User: The target is a NIPSNAP family protein from Alphaproteobacteria, possibly a single domain of it, and the binder is a nanobody.

Target sequence: MAIYELRTYTLFVGKIQEASEIYKELGTPWINKFKKNLVNYYLGDIGALNQIIHIWKFEDDNERRKLWKQIFSDEDFIKFAAKFRPLVLNQENKLMTQAPWVE

Starting nanobody: QVQLQESGGGLVQAGGSLRLSCAASGGIFNLLLMGWFRQAPGKEREFVAASDLELGPTYYADSVRGRFTISRDNAKNTVYLEMNSLKPEDTAVYYCAATNVWFRRKDRPELWRFWGQGTQVTVSS

Co-folded model of the target and the binder:
């Protein structure tokens, strides 16, 4: 059964443009390596602002754990994280499965 | 439902060492922080140490820095607290805590979502 992971970063007020520039310069190299599992990235629009939201899909929990281990040890990700993490006020993760009423 | 199970508490002489373990279970979960709080009789629950389960940084209360080491084994969903150079004032019930929300203020018990039952550590003089 496929597993979906919702990841929500809430940034300090006024940091979304700086975060976007960091993603374009330093995020793209590692994201392109691992984009097979990426559903997409989204930004907060109406409601809770200053958020970057992304969803990932995995066949199971073993694939999820292996992918994140690979990402967290990737040199491009490490460079990205060093610049990005200081902008984060908080982070929340949620694991989900696909609802049975939608095909 | 995330469940936390502590082990490794006990009685030890001052200057001695203990290792606490906390294993998380209860289905699929995506925890961001795991750590330890402690509560001595008549005192409030206080922060001891925490581990960032994704990026790896560790955090310590000033009173234990240099003496305690938190470590993790993500494959087992487990964190460890190695306590060295124990003092009588380290005597407390040690609680494992965890959350799926990362915040900068680790020392606030109300921000942690999941708690273990606690394990007694007693340091004799």
């Amino acid at each position: 059964m496929a597993i979906y992971e919702l990841r929500t970063y809430t940034l300090f007020v006024g940091k979304i443009q700086e975060a976007s520039e960091i993603y374009k310069e330093l995020g793209t190299p590692w994201i392109n390596k691992f984009k097979k599992n990426l559903v997409n990235y989204y930004l907060g629009d109406i409601g809770a602002l200053n958020q970057i939201i992304h969803i990932w899909k995995f066949e199971d929990d073993n694939e999820r754990r292996k992918l994140w281990k690979q990402i967290f040890s990737d040199e491009d990700f490490i460079k990205f994280a060093a610049k990005f993490r200081p902008l984060v006020l908080n982070q929340e993760n949620k694991l989900m499965t696909q609802a049975p009423w939608v095909e | 439902q995330v469940q936390l199970q502590e082990s490794g508490g006990g009685l030890v002489q001052a200057g001695g060492s203990l290792r606490l373990s906390c294993a998380a279970s209860g289905g699929i979960f995506n925890l961001l922080l795991m750590g330890w709080f402690r509560q001595a009789p008549g005192k409030e629950r206080e922060f001891v140490a925490a581990s960032d389960l994704e990026l790896g940084p560790t955090y310590y209360a000033d009173s234990v820095r240099g003496r305690f080491t938190i470590s993790r084994d993500n494959a087992k969903n487990t964190v460890y607290l190695e306590m060295n150079s124990l003092k009588p004032e380290d005597t407390a019930v040690y609680y494992c805590a965890a959350t799926n929300v990362w915040f900068r203020r680790k020392d606030r018990p109300e921000l942690w979502r999941f708690w273990g039952q606690g394990t007694q550590v007693t340091v004799s003089s």

What is the site like?

Expert: It spans strands bearing Ile3, Glu5, Arg7 and the stretch from Leu89 to Leu95, along with helices bearing Arg65, Phe72 and Arg85. Numbering is sequential along each chain, with no antibody scheme. All structures and binding outcomes here are computational estimates, and none has been measured.

User: The first round changes the nanobody's Glu54 to Gln, in CDR2. Glu54 forms a salt bridge with the target's Arg7, hydrogen bonds to Gln91 and Asn93, packs against Phe72 and lies near the like-charged Glu5. What happens?

Expert: The variant ranks far worse, with no reliable binding pose. Gln keeps the shape but drops the charge, so pairing with Arg7 probably matters more than any repulsion from Glu5.

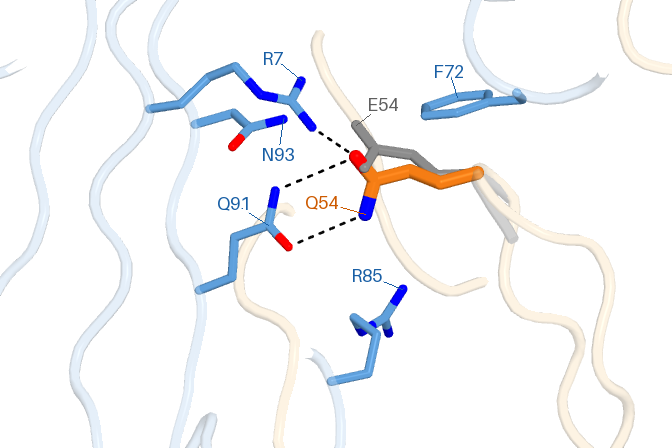
Glu54 to Gln near Arg7, Gln91 and Asn93, with the old side chain gray, the new one orange and target residues blue. In every panel, a dashed line is a polar contact in that particular model; the text counts only contacts that most of the models share.

User: What about Asp52 to Leu, also in CDR2? The Asp only grazes the target's Arg85.

Expert: This ranks far worse too, and the prediction cannot place the nanobody confidently. So faint a contact explains little, though Asp may attract Arg85 or support the loop's shape.

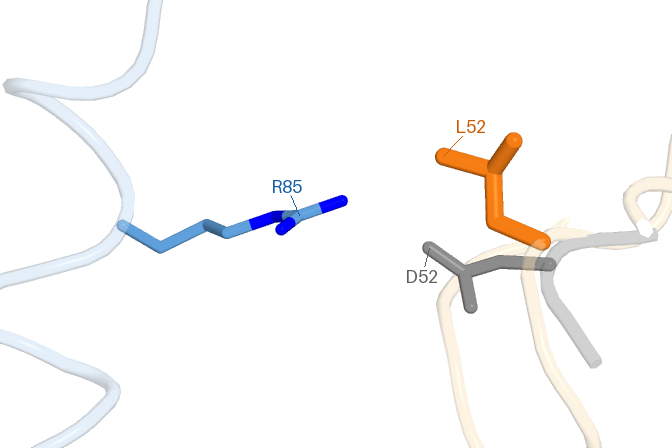
Asp52 to Leu beside the target's Arg85, laid onto the earlier design's pose.

User: In CDR1, Phe29 just brushes the target's Arg64 and Leu95. How does Phe29 to Ser fare?

Expert: It ranks worse. Ser29 makes a backbone hydrogen bond to Arg64, but the nanobody loses Asn30's packing on Asn93, Asn77's hydrogen bond to Arg65 and Asn100's backbone pairing with Asn93. The ring may brace the binder so that other residues meet their partners.

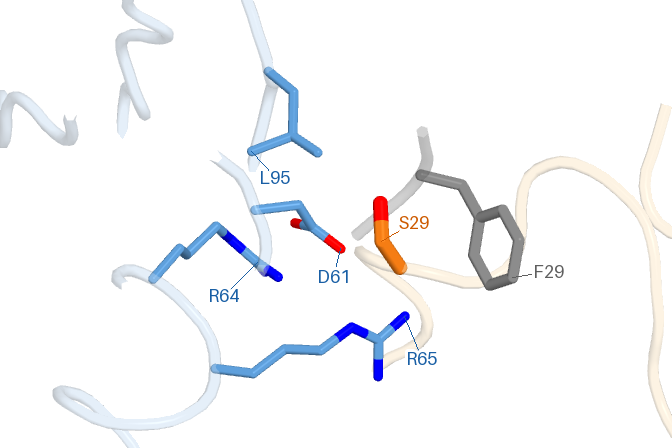
Phe29 to Ser near the target's Arg64, Arg65 and Leu95.

User: Its neighbor Ile28 rests against the target's Ile3 and Leu95. What does Ile28 to Asn do?

Expert: The design ranks far worse and has no dependable pose. A polar amide is probably a poor partner for that hydrophobic patch.

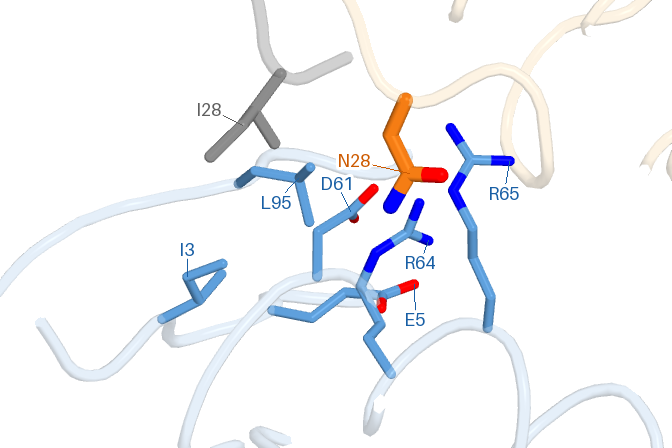
Ile28 to Asn near the target's Ile3 and Leu95, overlaid on the earlier design's pose.

User: And Asn30 to Tyr? This CDR1 Asn hydrogen bonds to the target's Glu5 and packs against Asn93 and Leu95.

Expert: Tyr ranks worse, keeping only the contact with Leu95. The ring seems too large to put a hydrogen bond donor where Glu5 can use it.

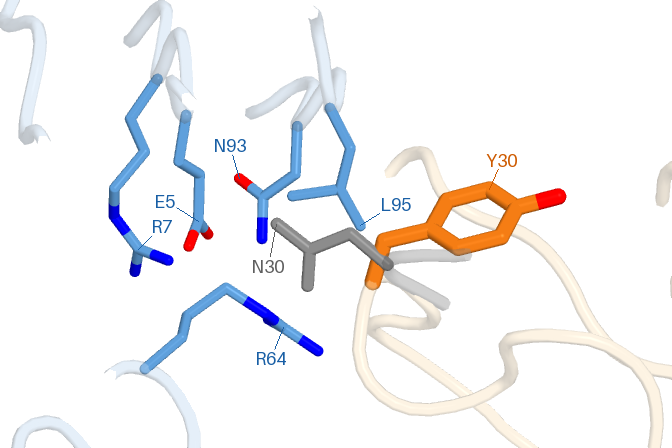
Asn30 to Tyr near the target's Glu5, Asn93 and Leu95.

User: In CDR3, Trp102 lies against the target's Arg85 and pairs backbone to backbone with Gln91. How about Trp102 to His?

Expert: That substitution ranks worse, and its pose is uncertain. The smaller, more polar ring likely cannot replace the broad face that Trp offers Arg85.

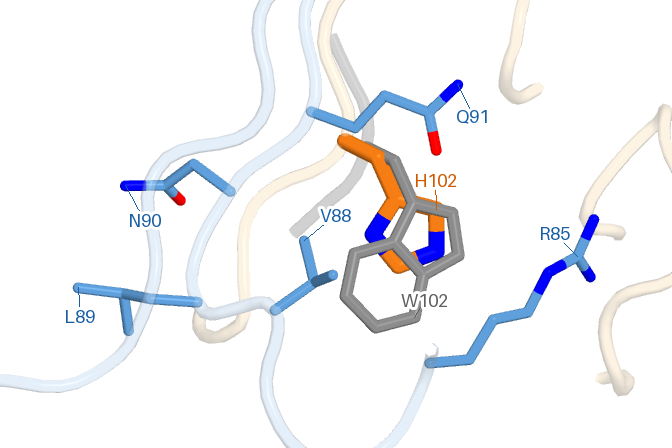
Trp102 to His near the target's Arg85 and Gln91.

User: What if the nanobody's Asp52, with its light touch on Arg85, changes to Gly?

Expert: The result ranks far worse, without a trustworthy pose. Since both a hydrophobic side chain and none at all fare poorly, the carboxylate itself probably matters.

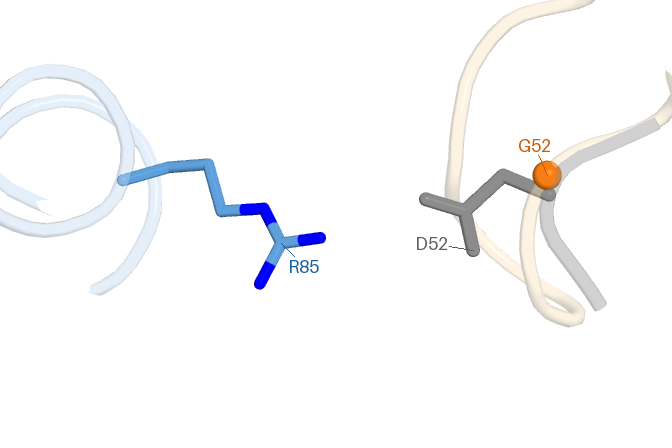
Asp52 to Gly beside the target's Arg85, laid onto the earlier design's pose.

User: And Trp102 to Asn, at the position that meets Arg85 and the Gln91 backbone?

Expert: Asn ranks worse. The backbone pairing survives, but the packing on Arg85 goes, as do the hydrogen bonds from the nanobody's Arg104 to the backbone of Pro86 and Val88. Trp may help seat this whole part of CDR3.

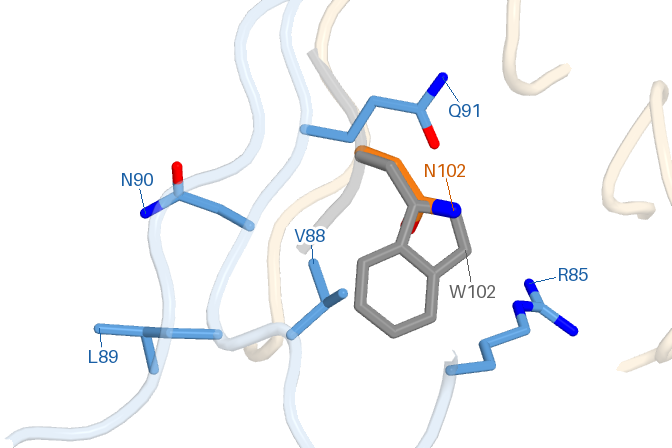
Trp102 to Asn near the target's Arg85, Val88 and Gln91.

User: The next round takes Asn30 to Ser, where Asn bonds to Glu5 and touches Asn93 and Leu95. How does it compare?

Expert: It ranks better than the starting design and becomes the running best. Ser30 keeps the Glu5 bond and Leu95 contact, and now hydrogen bonds to Asn93. A short hydroxyl appears to fit between these polar partners, enough to offset losing the bond from Glu54 to Gln91 and the packing of the nanobody's Leu55 on Phe72.

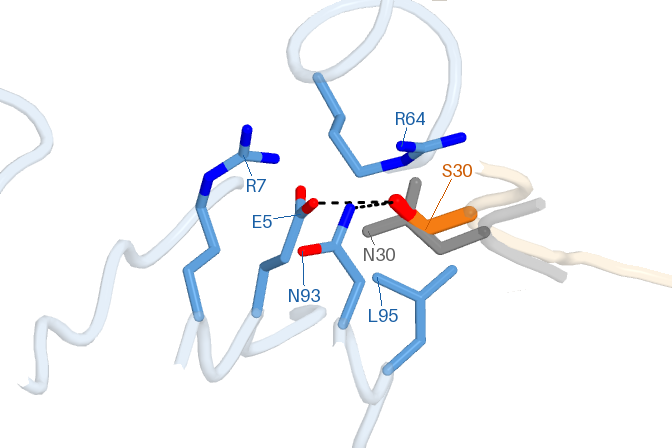
Asn30 to Ser near the target's Glu5, Asn93 and Leu95.

User: With Ser30 in place, Ile28 touches the target's Asp61 and Leu95. What comes of Ile28 to Leu?

Expert: The two rank about the same, so Ile stays. Leu28 packs against Ile3 and Asp61, and Glu54 is no longer close to Glu5. Set beside the Asn result, this suggests that hydrophobic character counts for more than branching.

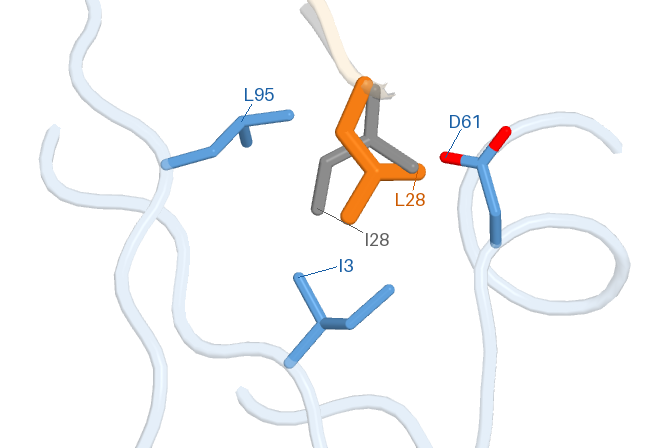
Ile28 to Leu near the target's Ile3, Asp61 and Leu95.

User: Val101 in CDR3 leans on the target's Glu92. Does Val101 to Thr change anything?

Expert: The ranking is essentially unchanged, and Val is retained. Thr has a similar shape and makes the same contact, apparently gaining nothing from its hydroxyl.

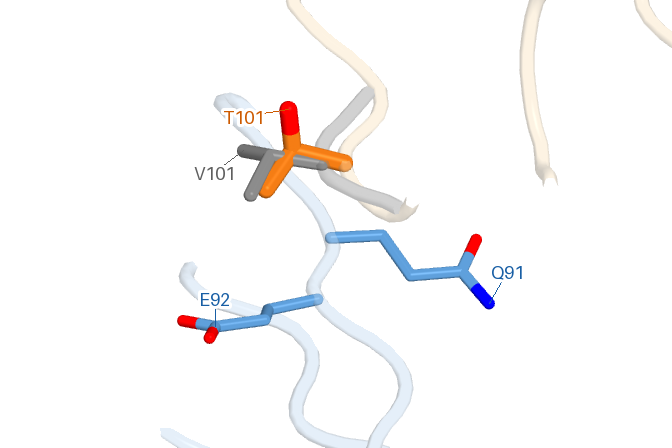
Val101 to Thr beside the target's Gln91 and Glu92.

User: What about Leu32 to Pro in CDR1? Leu32 lies along the target's Gln91, Glu92 and Asn93.

Expert: Pro ranks better and joins Ser30 in the running best. It touches only Asn93, while Glu54 regains its bond to Gln91 and no longer sits close to Glu5. The compact, rigid ring may steady CDR1 and leave Glu54 room to settle.

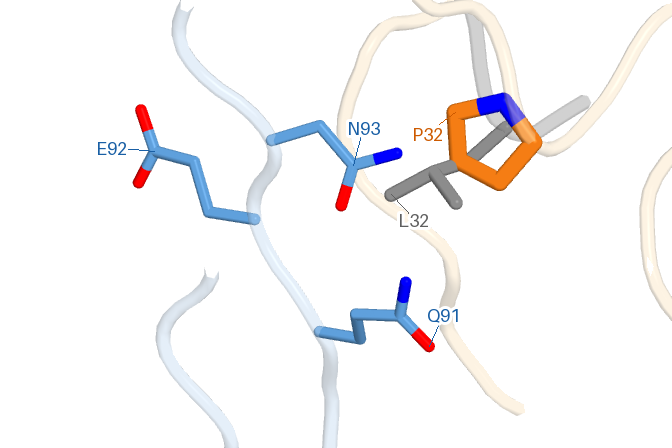
Leu32 to Pro near the target's Gln91, Glu92 and Asn93.

User: Arg113 in CDR3 forms a salt bridge with the target's Glu92. What is the effect of Arg113 to Ala?

Expert: It ranks level with the running best, which keeps its Arg. Ala makes no stable target contact, so the bridge seems dispensable, perhaps because water competes for both charges.

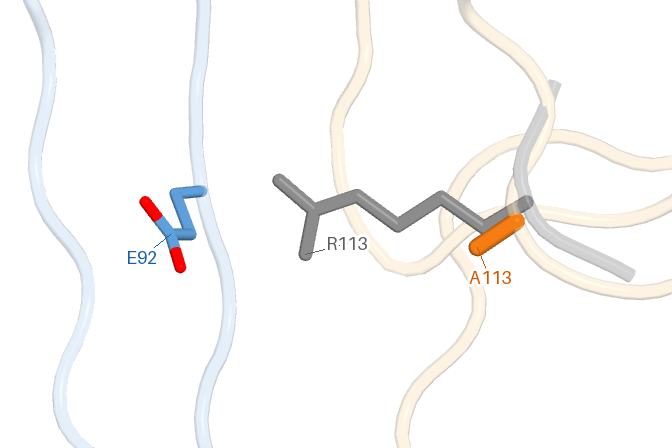
Arg113 to Ala beside the target's Glu92.

User: And Glu54 to Phe? The Glu currently pairs with Arg7, bonds to Gln91 and Asn93, and touches Phe72.

Expert: Phe ranks far worse, and no convincing pose emerges. A ring could in principle pack against Phe72, but it cannot supply the charge or hydrogen bonds. As with Gln, the missing carboxylate is the likely cause.

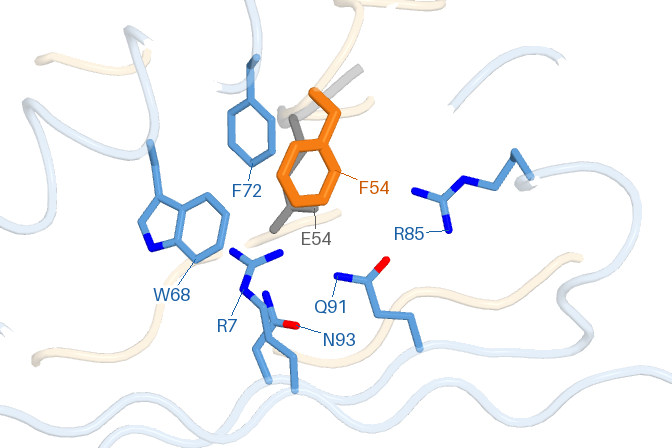
Glu54 to Phe near the target's Arg7, Phe72, Gln91 and Asn93, overlaid on the earlier design's pose.

User: The nanobody's Pro32 rests on Asn93. How does Pro32 to Ser do?

Expert: It ranks far worse, even though Ser32 hydrogen bonds to Asn93 and Leu55 gains contact with the target's Ala81. Those contacts do not explain the drop. Ser lacks both Pro's rigidity and the nonpolar surface that Pro and Leu share, which may be why.

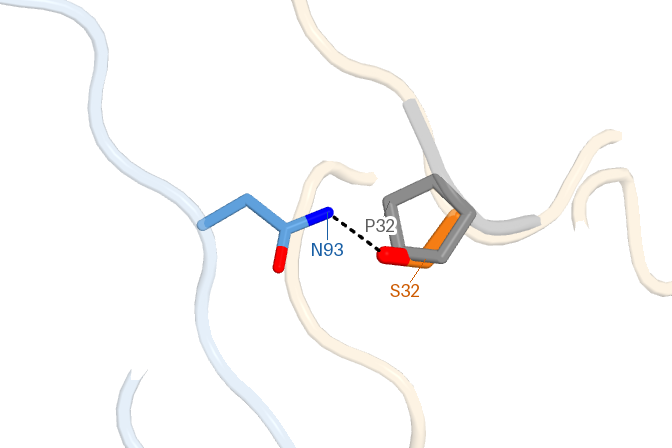
Pro32 to Ser beside the target's Asn93.

User: Trp102 now packs against the target's Arg85, Val88 and Asn90, and still pairs with the Gln91 backbone. What about Trp102 to Phe?

Expert: This variant ranks far worse than the running best. Phe keeps the backbone pairing and Leu55 picks up Ala81, but the side chain packing at position 102 is gone. Aromatic character alone seems insufficient without the reach of Trp's larger ring system.

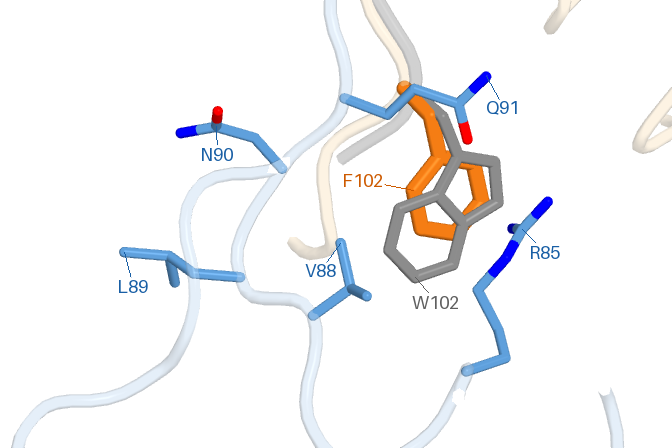
Trp102 to Phe near the target's Arg85, Val88, Asn90 and Gln91.

User: Which design comes out best overall?

Expert: The one carrying Asn30 to Ser and Leu32 to Pro. It ranks far better than the start, and its interface is predicted with confidence.

Final nanobody: QVQLQESGGGLVQAGGSLRLSCAASGGIFSLPLMGWFRQAPGKEREFVAASDLELGPTYYADSVRGRFTISRDNAKNTVYLEMNSLKPEDTAVYYCAATNVWFRRKDRPELWRFWGQGTQVTVSS

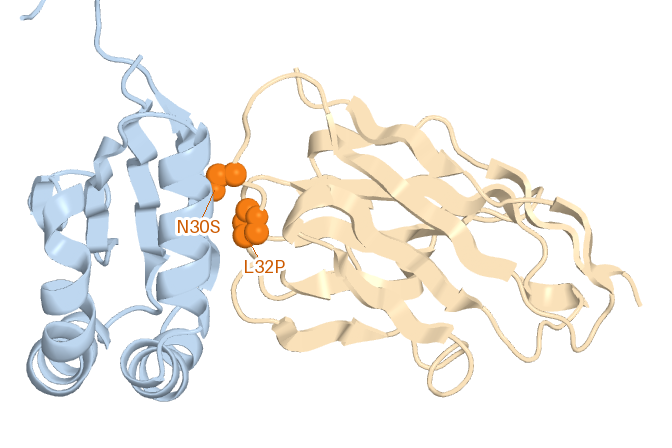
The final complex, with the target pale blue, the nanobody pale orange and the side chains that differ from the start as orange spheres.

User: So what does this target want from a binder?

Expert: In CDR2, the predictions favor acidic side chains facing the target's arginines. Glu54 pairs with Arg7 and bonds to Gln91 and Asn93, while Asp52 forms a salt bridge with Arg85 in the final model.

In CDR1, they favor hydrophobic Ile or Leu at 28 by the target's Ile3 and Leu95, Phe over Ser at 29, a small hydrogen bond donor such as Ser at 30 for Glu5 and Asn93, and Pro at 32 against Asn93.

In CDR3, they favor Trp102 covering Arg85, Val88 and Asn90. Its backbone and that of Asn100 pair with the target strand at Gln91 and Asn93. The positions facing Glu92 look more forgiving, accepting Thr at 101 or Ala at 113.

For predicted binding, avoid removing either CDR2 charge, putting a small polar residue at 28 or 29, placing a bulky ring at 30, using Ser at 32 or shrinking Trp102.